The target is the amino-acid N-acetyltransferase from Acetobacteroides, or possibly one domain of it.

Target sequence: MNISIDPVRPESIEEVKSLLAANNLPTADISDDAVLLFEARQSNEQVGTIGLEKYDGAGLIRSLAVKDGLKGLGIGEKLVNHLLDYCASEQVTELYLLTTTTEKYFEKFGFQQISRDMVSEEIRQTREFKDICPCSAVVMHKPL

Starting nanobody, numbered sequentially along its chain: EVQLVESGGGLVQAGGSLRLSCVASGIKIGNSIKAWYRQPPGNERDWVATIQRDLKVYADSVKGRFTVSRDNAKNTLYLQMNSLEPEDTATYYCWDQKYEIWGQGTLVTVSS

The two are predicted to dock like this:
Amino acid sequence: MNISIDPVRPESIEEVKSLLAANNLPTADISDDAVLLFEARQSNEQVGTIGLEKYDGAGLIRSLAVKDGLKGLGIGEKLVNHLLDYCASEQVTELYLLTTTTEKYFEKFGFQQISRDMVSEEIRQTREFKDICPCSAVVMHKPL
Amino acid sequence: EVQLVESGGGLVQAGGSLRLSCVASGIKIGNSIKAWYRQPPGNERDWVATIQRDLKVYADSVKGRFTVSRDNAKNTLYLQMNSLEPEDTATYYCWDQKYEIWGQGTLVTVSS
């Protein structure tokens, strides 16, 4: 079965919001200028999403979700690797993400936990970073 | 009030080049996410390229041949199309994610 990963189609935006909501992820800023979303499709069915906010040479990964019933099949890994490949080719030099429960998952992609003091000021000013409770979220970082 | 207007389409021989323009009015083009799509005759609309700030993403079918860019001073989005082939024949549309608005389209016909 082939999985294609492309930027979210204009007609798929409501479908993306439903998938994010089903995974308890924010949807209010999906149309924000800062967020580039990708969707994974299998046989024309949306099966996952991942998002990128880019700021100068840094990126913030967000909105990673896989459709219920399809987790554990490597879809999330394909989404993350797709984004890593694009970022490397576009001269992004570092990536960040915030997570409460999945830090071990991202370690296999080369992310490491860092203190919030080590985060660039531009990333600290993002809505994603400012809206997450500092006590509950871990900052993960990967140099590229 | 808010409009995107494409231009630059036409008839071109295979192997040739065209540069499409998408001029925005009523808004500043800025750093918001913008994209080019194309609709081949009798087919569905296909994604071509997306630009957000300085990040540029391309469909596999156009990588290395097409380049998306923007000029904020002219409030214009561009698509440079090189090494054109007959399968590139389509109506090309620009799209702005922030305002969820499409341009009217500009027809590109690539002859053999």

All structures and binding changes described here come from a computer model assessing predicted interfaces, not from measurement.

The first round combined Gln52Trp in the binder's CDR2 with Lys98Met in CDR3, and predicted affinity was lower than for the starting nanobody. Gln52 had hydrogen-bonded to the backbone of target Ala34, while Lys98 only brushed the same target loop at Ser31 and Asp33. The variant could not be placed reliably on the target. Losing the glutamine amide may have removed a polar anchor, but either edit could have been responsible.

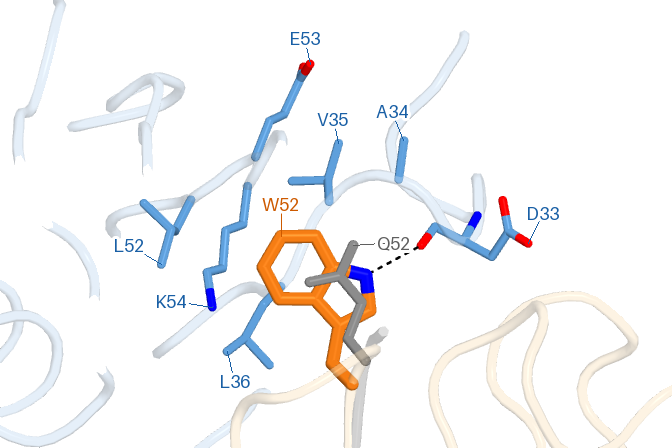
Gln52Trp near target Asp33 to Leu36 and Leu52 to Lys54, with the old side chain gray, the new one orange and target residues blue. The close-ups each come from a single predicted structure, whose polar contacts are dashed; the text follows the consensus of the predictions, so the two can differ.

Round two paired Ser32Gly in CDR1 with Tyr99Asn in CDR3 and scored below the parent sequence, still the starting nanobody. Binder Ser32 had rested against target Asp33, and Tyr99 had no lasting contact. Glycine removes a side chain and loosens the backbone, which could have unsettled CDR1, though the model offered no dependable complex to confirm it.

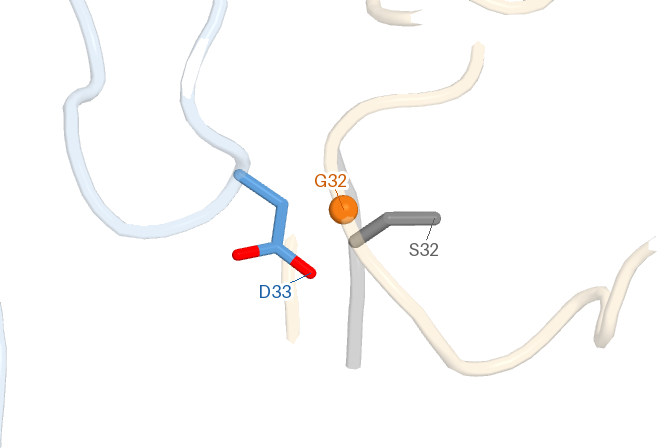
Ser32Gly beside target Asp33.

Ser32Tyr and Lys98Asp, tried in round three, were together predicted to be damaging. Both binder positions faced target Asp33, so the edits brought a large ring and a negative charge toward an acidic loop. Crowding and repulsion were plausible causes, but the variant's binding geometry remained uncertain.

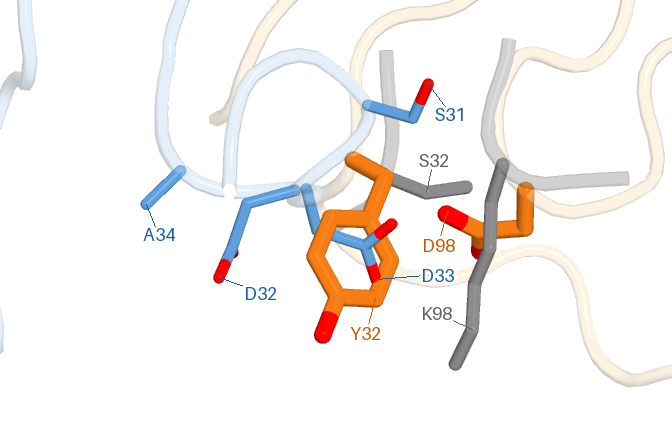
Ser32Tyr and Lys98Asp laid onto the parent's pose, with target Ser31 to Ala34.

Round four introduced Gln52Asn and Lys56Thr in CDR2 and Gln97Met in CDR3. This variant came out far ahead in the prediction. Asn52, shorter than glutamine, traded the hydrogen bond to target Ala34 for bonds to the backbone of Asp33 and Val35. Binder Lys56 had only grazed target Glu90, whereas Thr56 bonded through its backbone to target Tyr86. Met97 settled against target Ser31, which the glutamine had hardly reached.

Nearby, the backbone of binder Arg53 gained hydrogen bonds to target Asp33 and binder Thr50 met target Pro7, while binder Ser32 and Ile33 loosened their contacts. A better fit of CDR2 against exposed target backbone probably helped, although no edit could be credited alone. All three were carried forward in the new parent sequence.

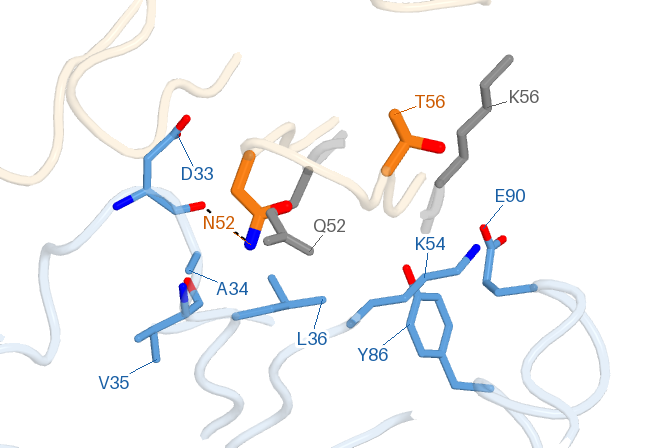
Gln52Asn and Lys56Thr with target Asp33 to Leu36, Lys54, Tyr86 and Glu90.

In round five, Ser32Gly with the CDR2 edit Asp54Glu scored far below the new parent. The edited sites changed little: Gly32 stayed at the fringe of the interface, and Glu54 lay against target Lys54 as the aspartate had. However, binder Asn52 lost its bond to target Val35, and binder Arg53 lost contact with target Ala34 and the Lys54 backbone, despite gaining a salt bridge to Asp33. Even a charge-preserving edit, or a looser neighboring loop, could apparently disturb the fit of CDR2.

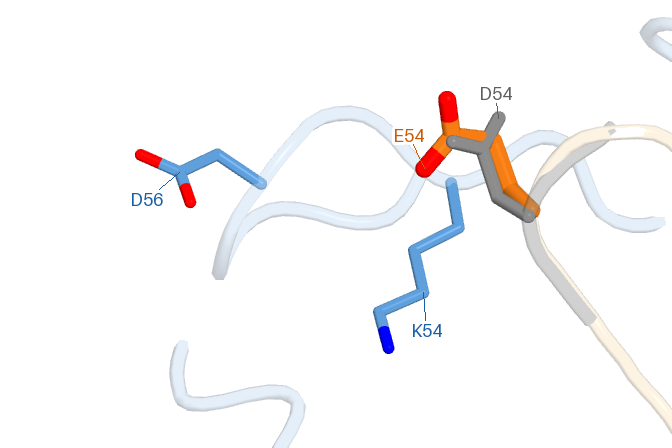
Asp54Glu with target Lys54 and Asp56.

Round six tested Ser32His and Thr56Leu, which left the binder much less likely to bind, by the model. Thr56 had bonded to target Tyr86 through its backbone, which leucine could also do in principle, but threonine's compact shape may have helped position that backbone. With no trustworthy complex, this could not be separated from the effect of histidine near target Ser31 and Asp33.

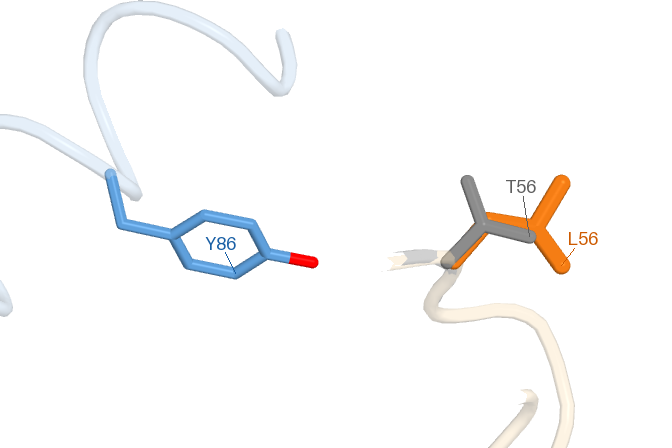
Thr56Leu laid onto the parent's pose, beside target Tyr86.

For round seven, the edits were Ser32Ile, Thr50Ala in CDR2 and Lys98Gln. Predicted affinity was much lower, and the model did not settle on a binding mode. Alanine offered less surface to target Pro7 than threonine had, glutamine removed the charge from a side chain touching target Ser31, and isoleucine put a greasy group by a polar loop. Any of these might have contributed.

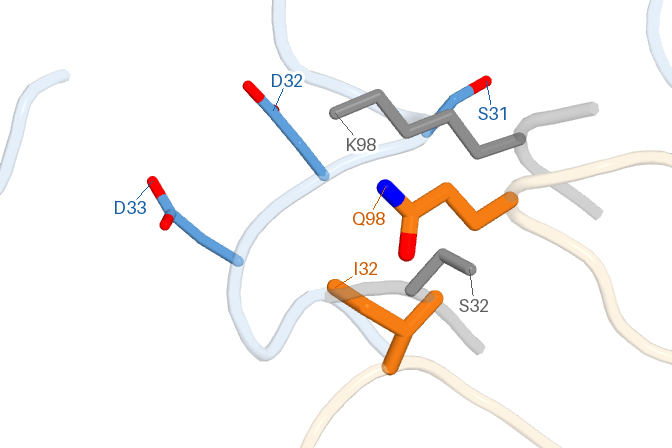
Ser32Ile and Lys98Gln with target Ser31, Asp32 and Asp33.

Asn52Asp and Thr56Trp followed in round eight and fell far behind in the prediction. Binder Asn52 had bonded to the backbone of target Asp33 and Val35. Aspartate has nearly the same shape, but cannot normally donate a side-chain hydrogen bond and would bring negative charge close to Asp33. Tryptophan also added considerable bulk by target Tyr86. Both explanations remained inferences, since the placement was unreliable.

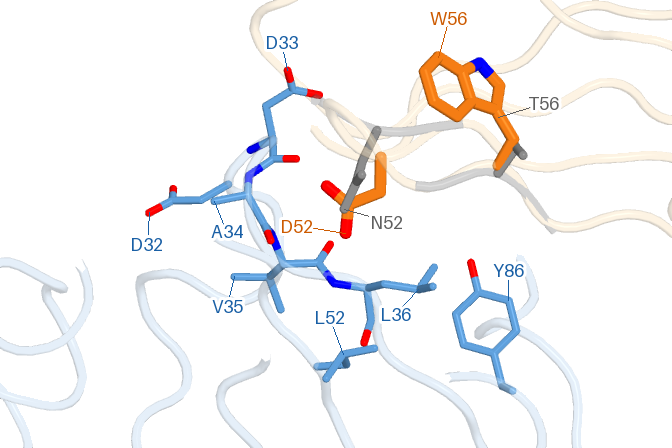
Asn52Asp and Thr56Trp laid onto the parent's pose, with target Asp32 to Leu36, Leu52 and Tyr86.

Round nine combined Ser32Leu with Arg53Tyr and Leu55Asp in CDR2, a set predicted to be severely damaging. Binder Arg53 had lain along target Asp33, Ala34 and Tyr55. Binder Leu55 had nestled among target Leu36, Leu52, Lys54, Tyr86 and Glu90, a largely hydrophobic patch with charged edges. Burying aspartate there would probably be costly, though no credible complex emerged to show it.

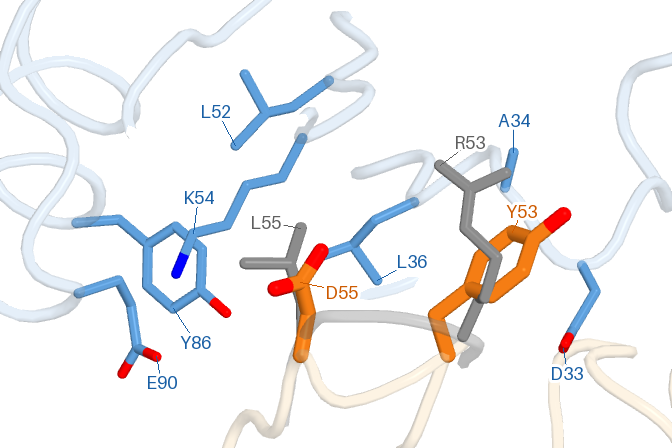
Arg53Tyr and Leu55Asp laid onto the parent's pose, with target Asp33, Ala34, Leu36, Leu52, Lys54, Tyr86 and Glu90.

In round ten, Asp54Gly joined the CDR3 edits Lys98Arg and Glu100Phe, and the variant scored well below the parent sequence. Binder Glu100 had touched target Ile13 while sitting near the like-charged Glu14, so phenylalanine looked chemically reasonable, and arginine kept the charge beside target Ser31. Glycine, however, removed the acidic group next to target Lys54. That loss may have outweighed any benefit, but the pose was too uncertain to tell.

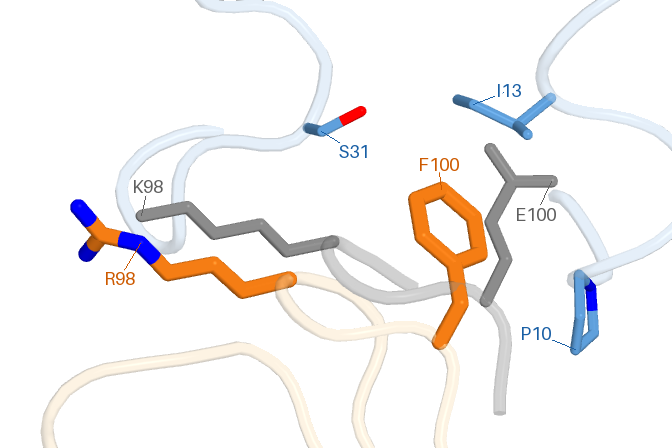
Lys98Arg and Glu100Phe with target Pro10, Ile13 and Ser31.

Round eleven made the edits Ile33Val in CDR1, Arg53Gly and Leu55Ile. By the model, binding became far less likely, with no well-defined complex. Binder Ile33 had only skimmed the target. Glycine at binder position 53 removed a long contacting side chain and could have loosened the backbone that bonded to target Asp33. Isoleucine kept position 55 hydrophobic, but branches closer to the backbone than leucine and may have fitted poorly by target Leu36 and Tyr86.

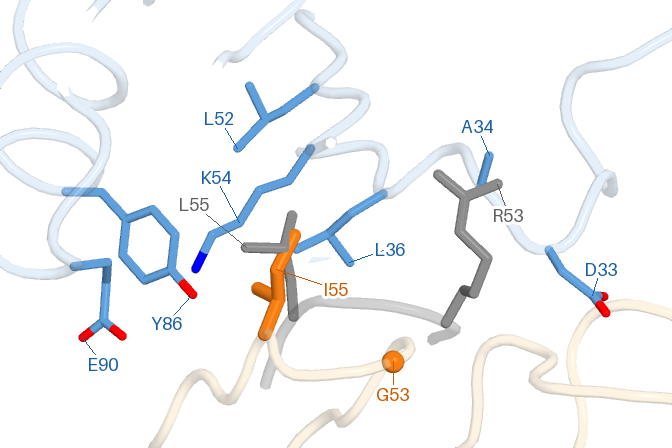
Leu55Ile and Arg53Gly with target Asp33, Ala34, Leu36, Leu52, Lys54, Tyr86 and Glu90.

Asp54Trp and the CDR3 edit Trp95Val made up round twelve, and predicted affinity was lower. Where aspartate had touched only target Lys54, Trp54 spread across target Leu36, Leu52, Glu53, Lys54, Tyr86 and Val92 and bonded to the backbone of Ala34 and Leu52. Val95, however, lost the tryptophan's hold on target Pro10 and Ile13. The binder shifted, gaining CDR1 contacts with target Ser31 and Asp33, while its Tyr37 left target Pro10 and its Trp47 and Thr50 left Pro7. A rich new contact apparently could not repay the loss of the proline-centered surface.

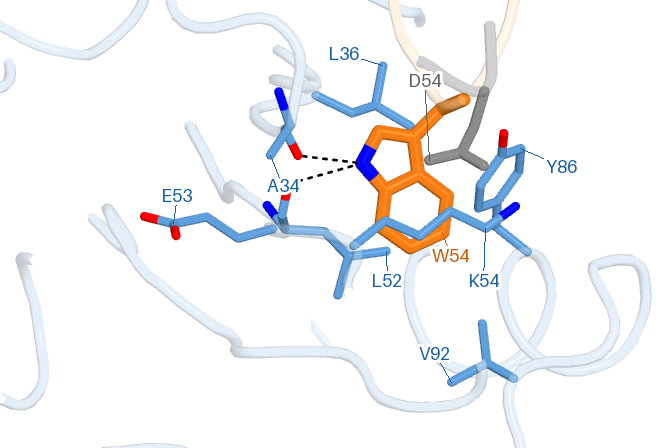
Asp54Trp with the old binder laid onto the new pose, among target Ala34, Leu36, Leu52 to Lys54, Tyr86 and Val92.

Round thirteen paired Asn31Ser in CDR1 with Asn52Tyr and was predicted to be advantageous. Binder position 31 remained peripheral. Tyr52 gave up the asparagine's hydrogen bonds but reached the backbone of target Ala34, Leu52 and Lys54, laying its ring against Ala34 to Leu36 and Lys54. Binder Asp54 formed a salt bridge with target Lys54, although binder Thr50 left target Pro7 and the Arg53 bonds rearranged. Position 52 thus had room for a ring, perhaps helped by tyrosine's far-reaching hydroxyl. Both edits entered the parent sequence.

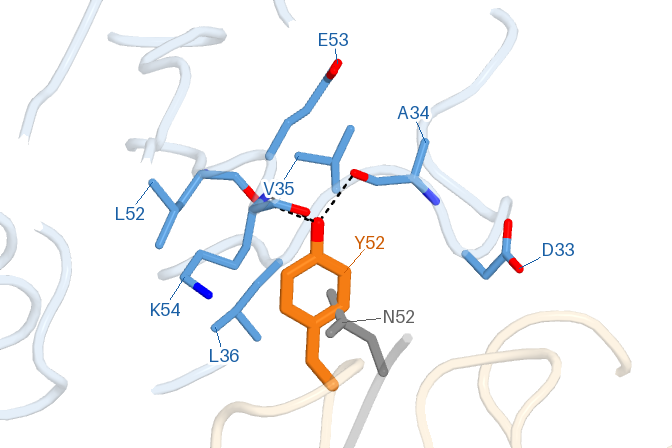
Asn52Tyr with target Asp33 to Leu36 and Leu52 to Lys54.

With Leu55Val and Lys98Thr, round fourteen came out far behind this parent in the prediction. Binder Leu55 had contacted target Lys54, Tyr86 and Glu90, whereas Lys98 had scarcely reached target Ser31. Valine's shorter reach was therefore the more obvious suspect, though the model could not position the variant convincingly.

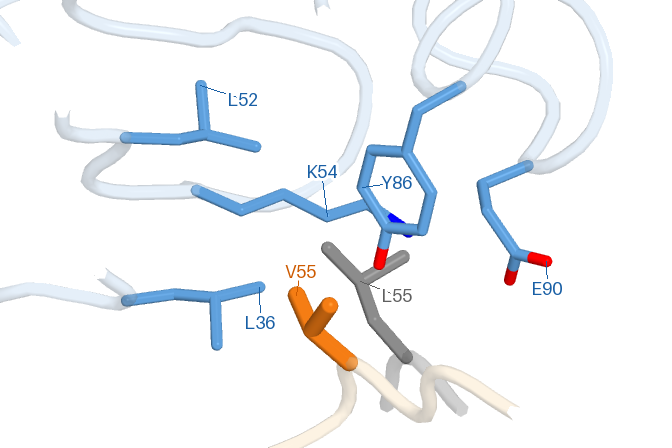
Leu55Val with target Leu36, Leu52, Lys54, Tyr86 and Glu90.

Round fifteen combined Ile33Thr with the reversion Tyr52Asn and scored above the parent sequence. Binder Ile33 had made only glancing contacts, but Thr33, similarly branched and carrying a hydroxyl, hydrogen-bonded to the backbone of target Val35. Asn52 gave up the tyrosine's wider reach and recovered its bonds to target Asp33 and Val35. Binder Thr50 and Leu55 regained target Pro7 and Leu36, respectively, while Arg53 lost backbone-directed bonds. Both edits were kept. The result differed from the round-four design only by Asn31Ser and Ile33Thr, suggesting that these CDR1 edits helped, rather than that asparagine was inherently better than tyrosine.

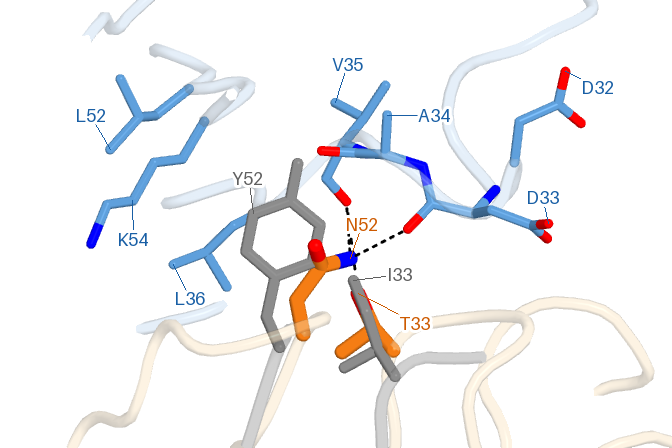
Tyr52Asn and Ile33Thr with target Asp32 to Leu36, Leu52 and Lys54.

In round sixteen, Leu55Glu and Glu100Ile gave a much lower predicted affinity. Ile100 kept the contact with target Ile13 and removed the like charge near Glu14. Glu55 gained a salt bridge to target Lys54 and a hydrogen bond to Tyr86, but lost contact with Leu52 and sat close to the acidic Glu90. Binder Asp54 lost its own salt bridge to Lys54, and Thr56 its bond to Tyr86. The new polar contacts seemed largely to replace existing ones, at the price of hydrophobic fit and added repulsion.

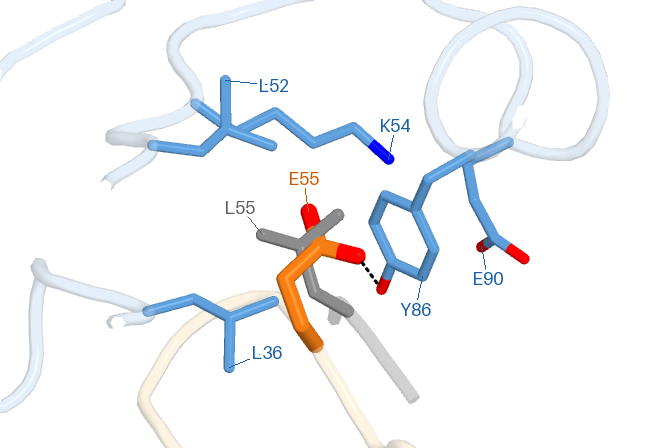
Leu55Glu with target Leu36, Leu52, Lys54, Tyr86 and Glu90.

The best design overall came from round fifteen and carried Asn31Ser, Ile33Thr, Gln52Asn, Lys56Thr and Gln97Met. It scored far above the starting nanobody, and its interface was modelled with confidence.

Final sequence: EVQLVESGGGLVQAGGSLRLSCVASGIKIGSSTKAWYRQPPGNERDWVATINRDLTVYADSVKGRFTVSRDNAKNTLYLQMNSLEPEDTATYYCWDMKYEIWGQGTLVTVSS

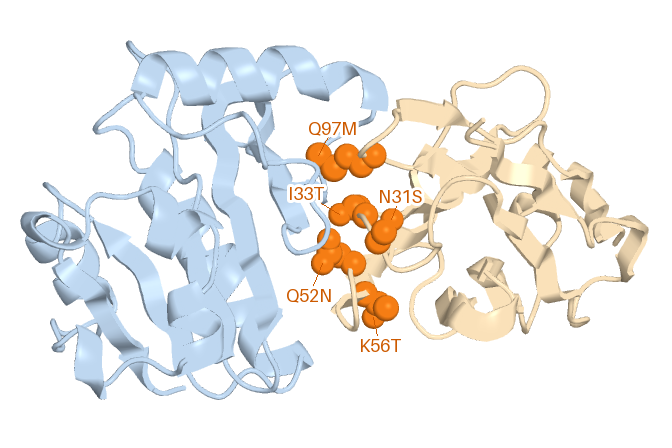
The final complex, with the target pale blue, the binder pale orange and side chains that differ from the start as orange spheres.

The predictions favored a binder that covered two hydrophobic areas and hydrogen-bonded to a loop's exposed backbone. Target Pro7, Pro10 and Ile13 suited aromatic and other nonpolar surfaces, supplied by binder Tyr37, Trp47, Thr50, Val57, Trp95, Met97 and Trp102. The patch around target Leu36, Leu52 and Tyr86 suited leucine at binder position 55, with Thr56 bonding to Tyr86 through its backbone. The target loop from Asp33 to Val35 suited neutral hydrogen-bonding residues: Ser31, Thr33 and Asn52 in the binder, with tyrosine a workable alternative at 52. At the edges, binder Asp54 paired with target Lys54, and binder Arg45 with target Glu11.

The predictions disfavored variants that added negative charge near target Asp33 or Glu90, shrank binder Trp95, or replaced binder Ser32, Arg53, Asp54, Leu55 or Lys98. Because every round combined edits, these cautions applied to the combinations tried and did not establish that each residue was indispensable.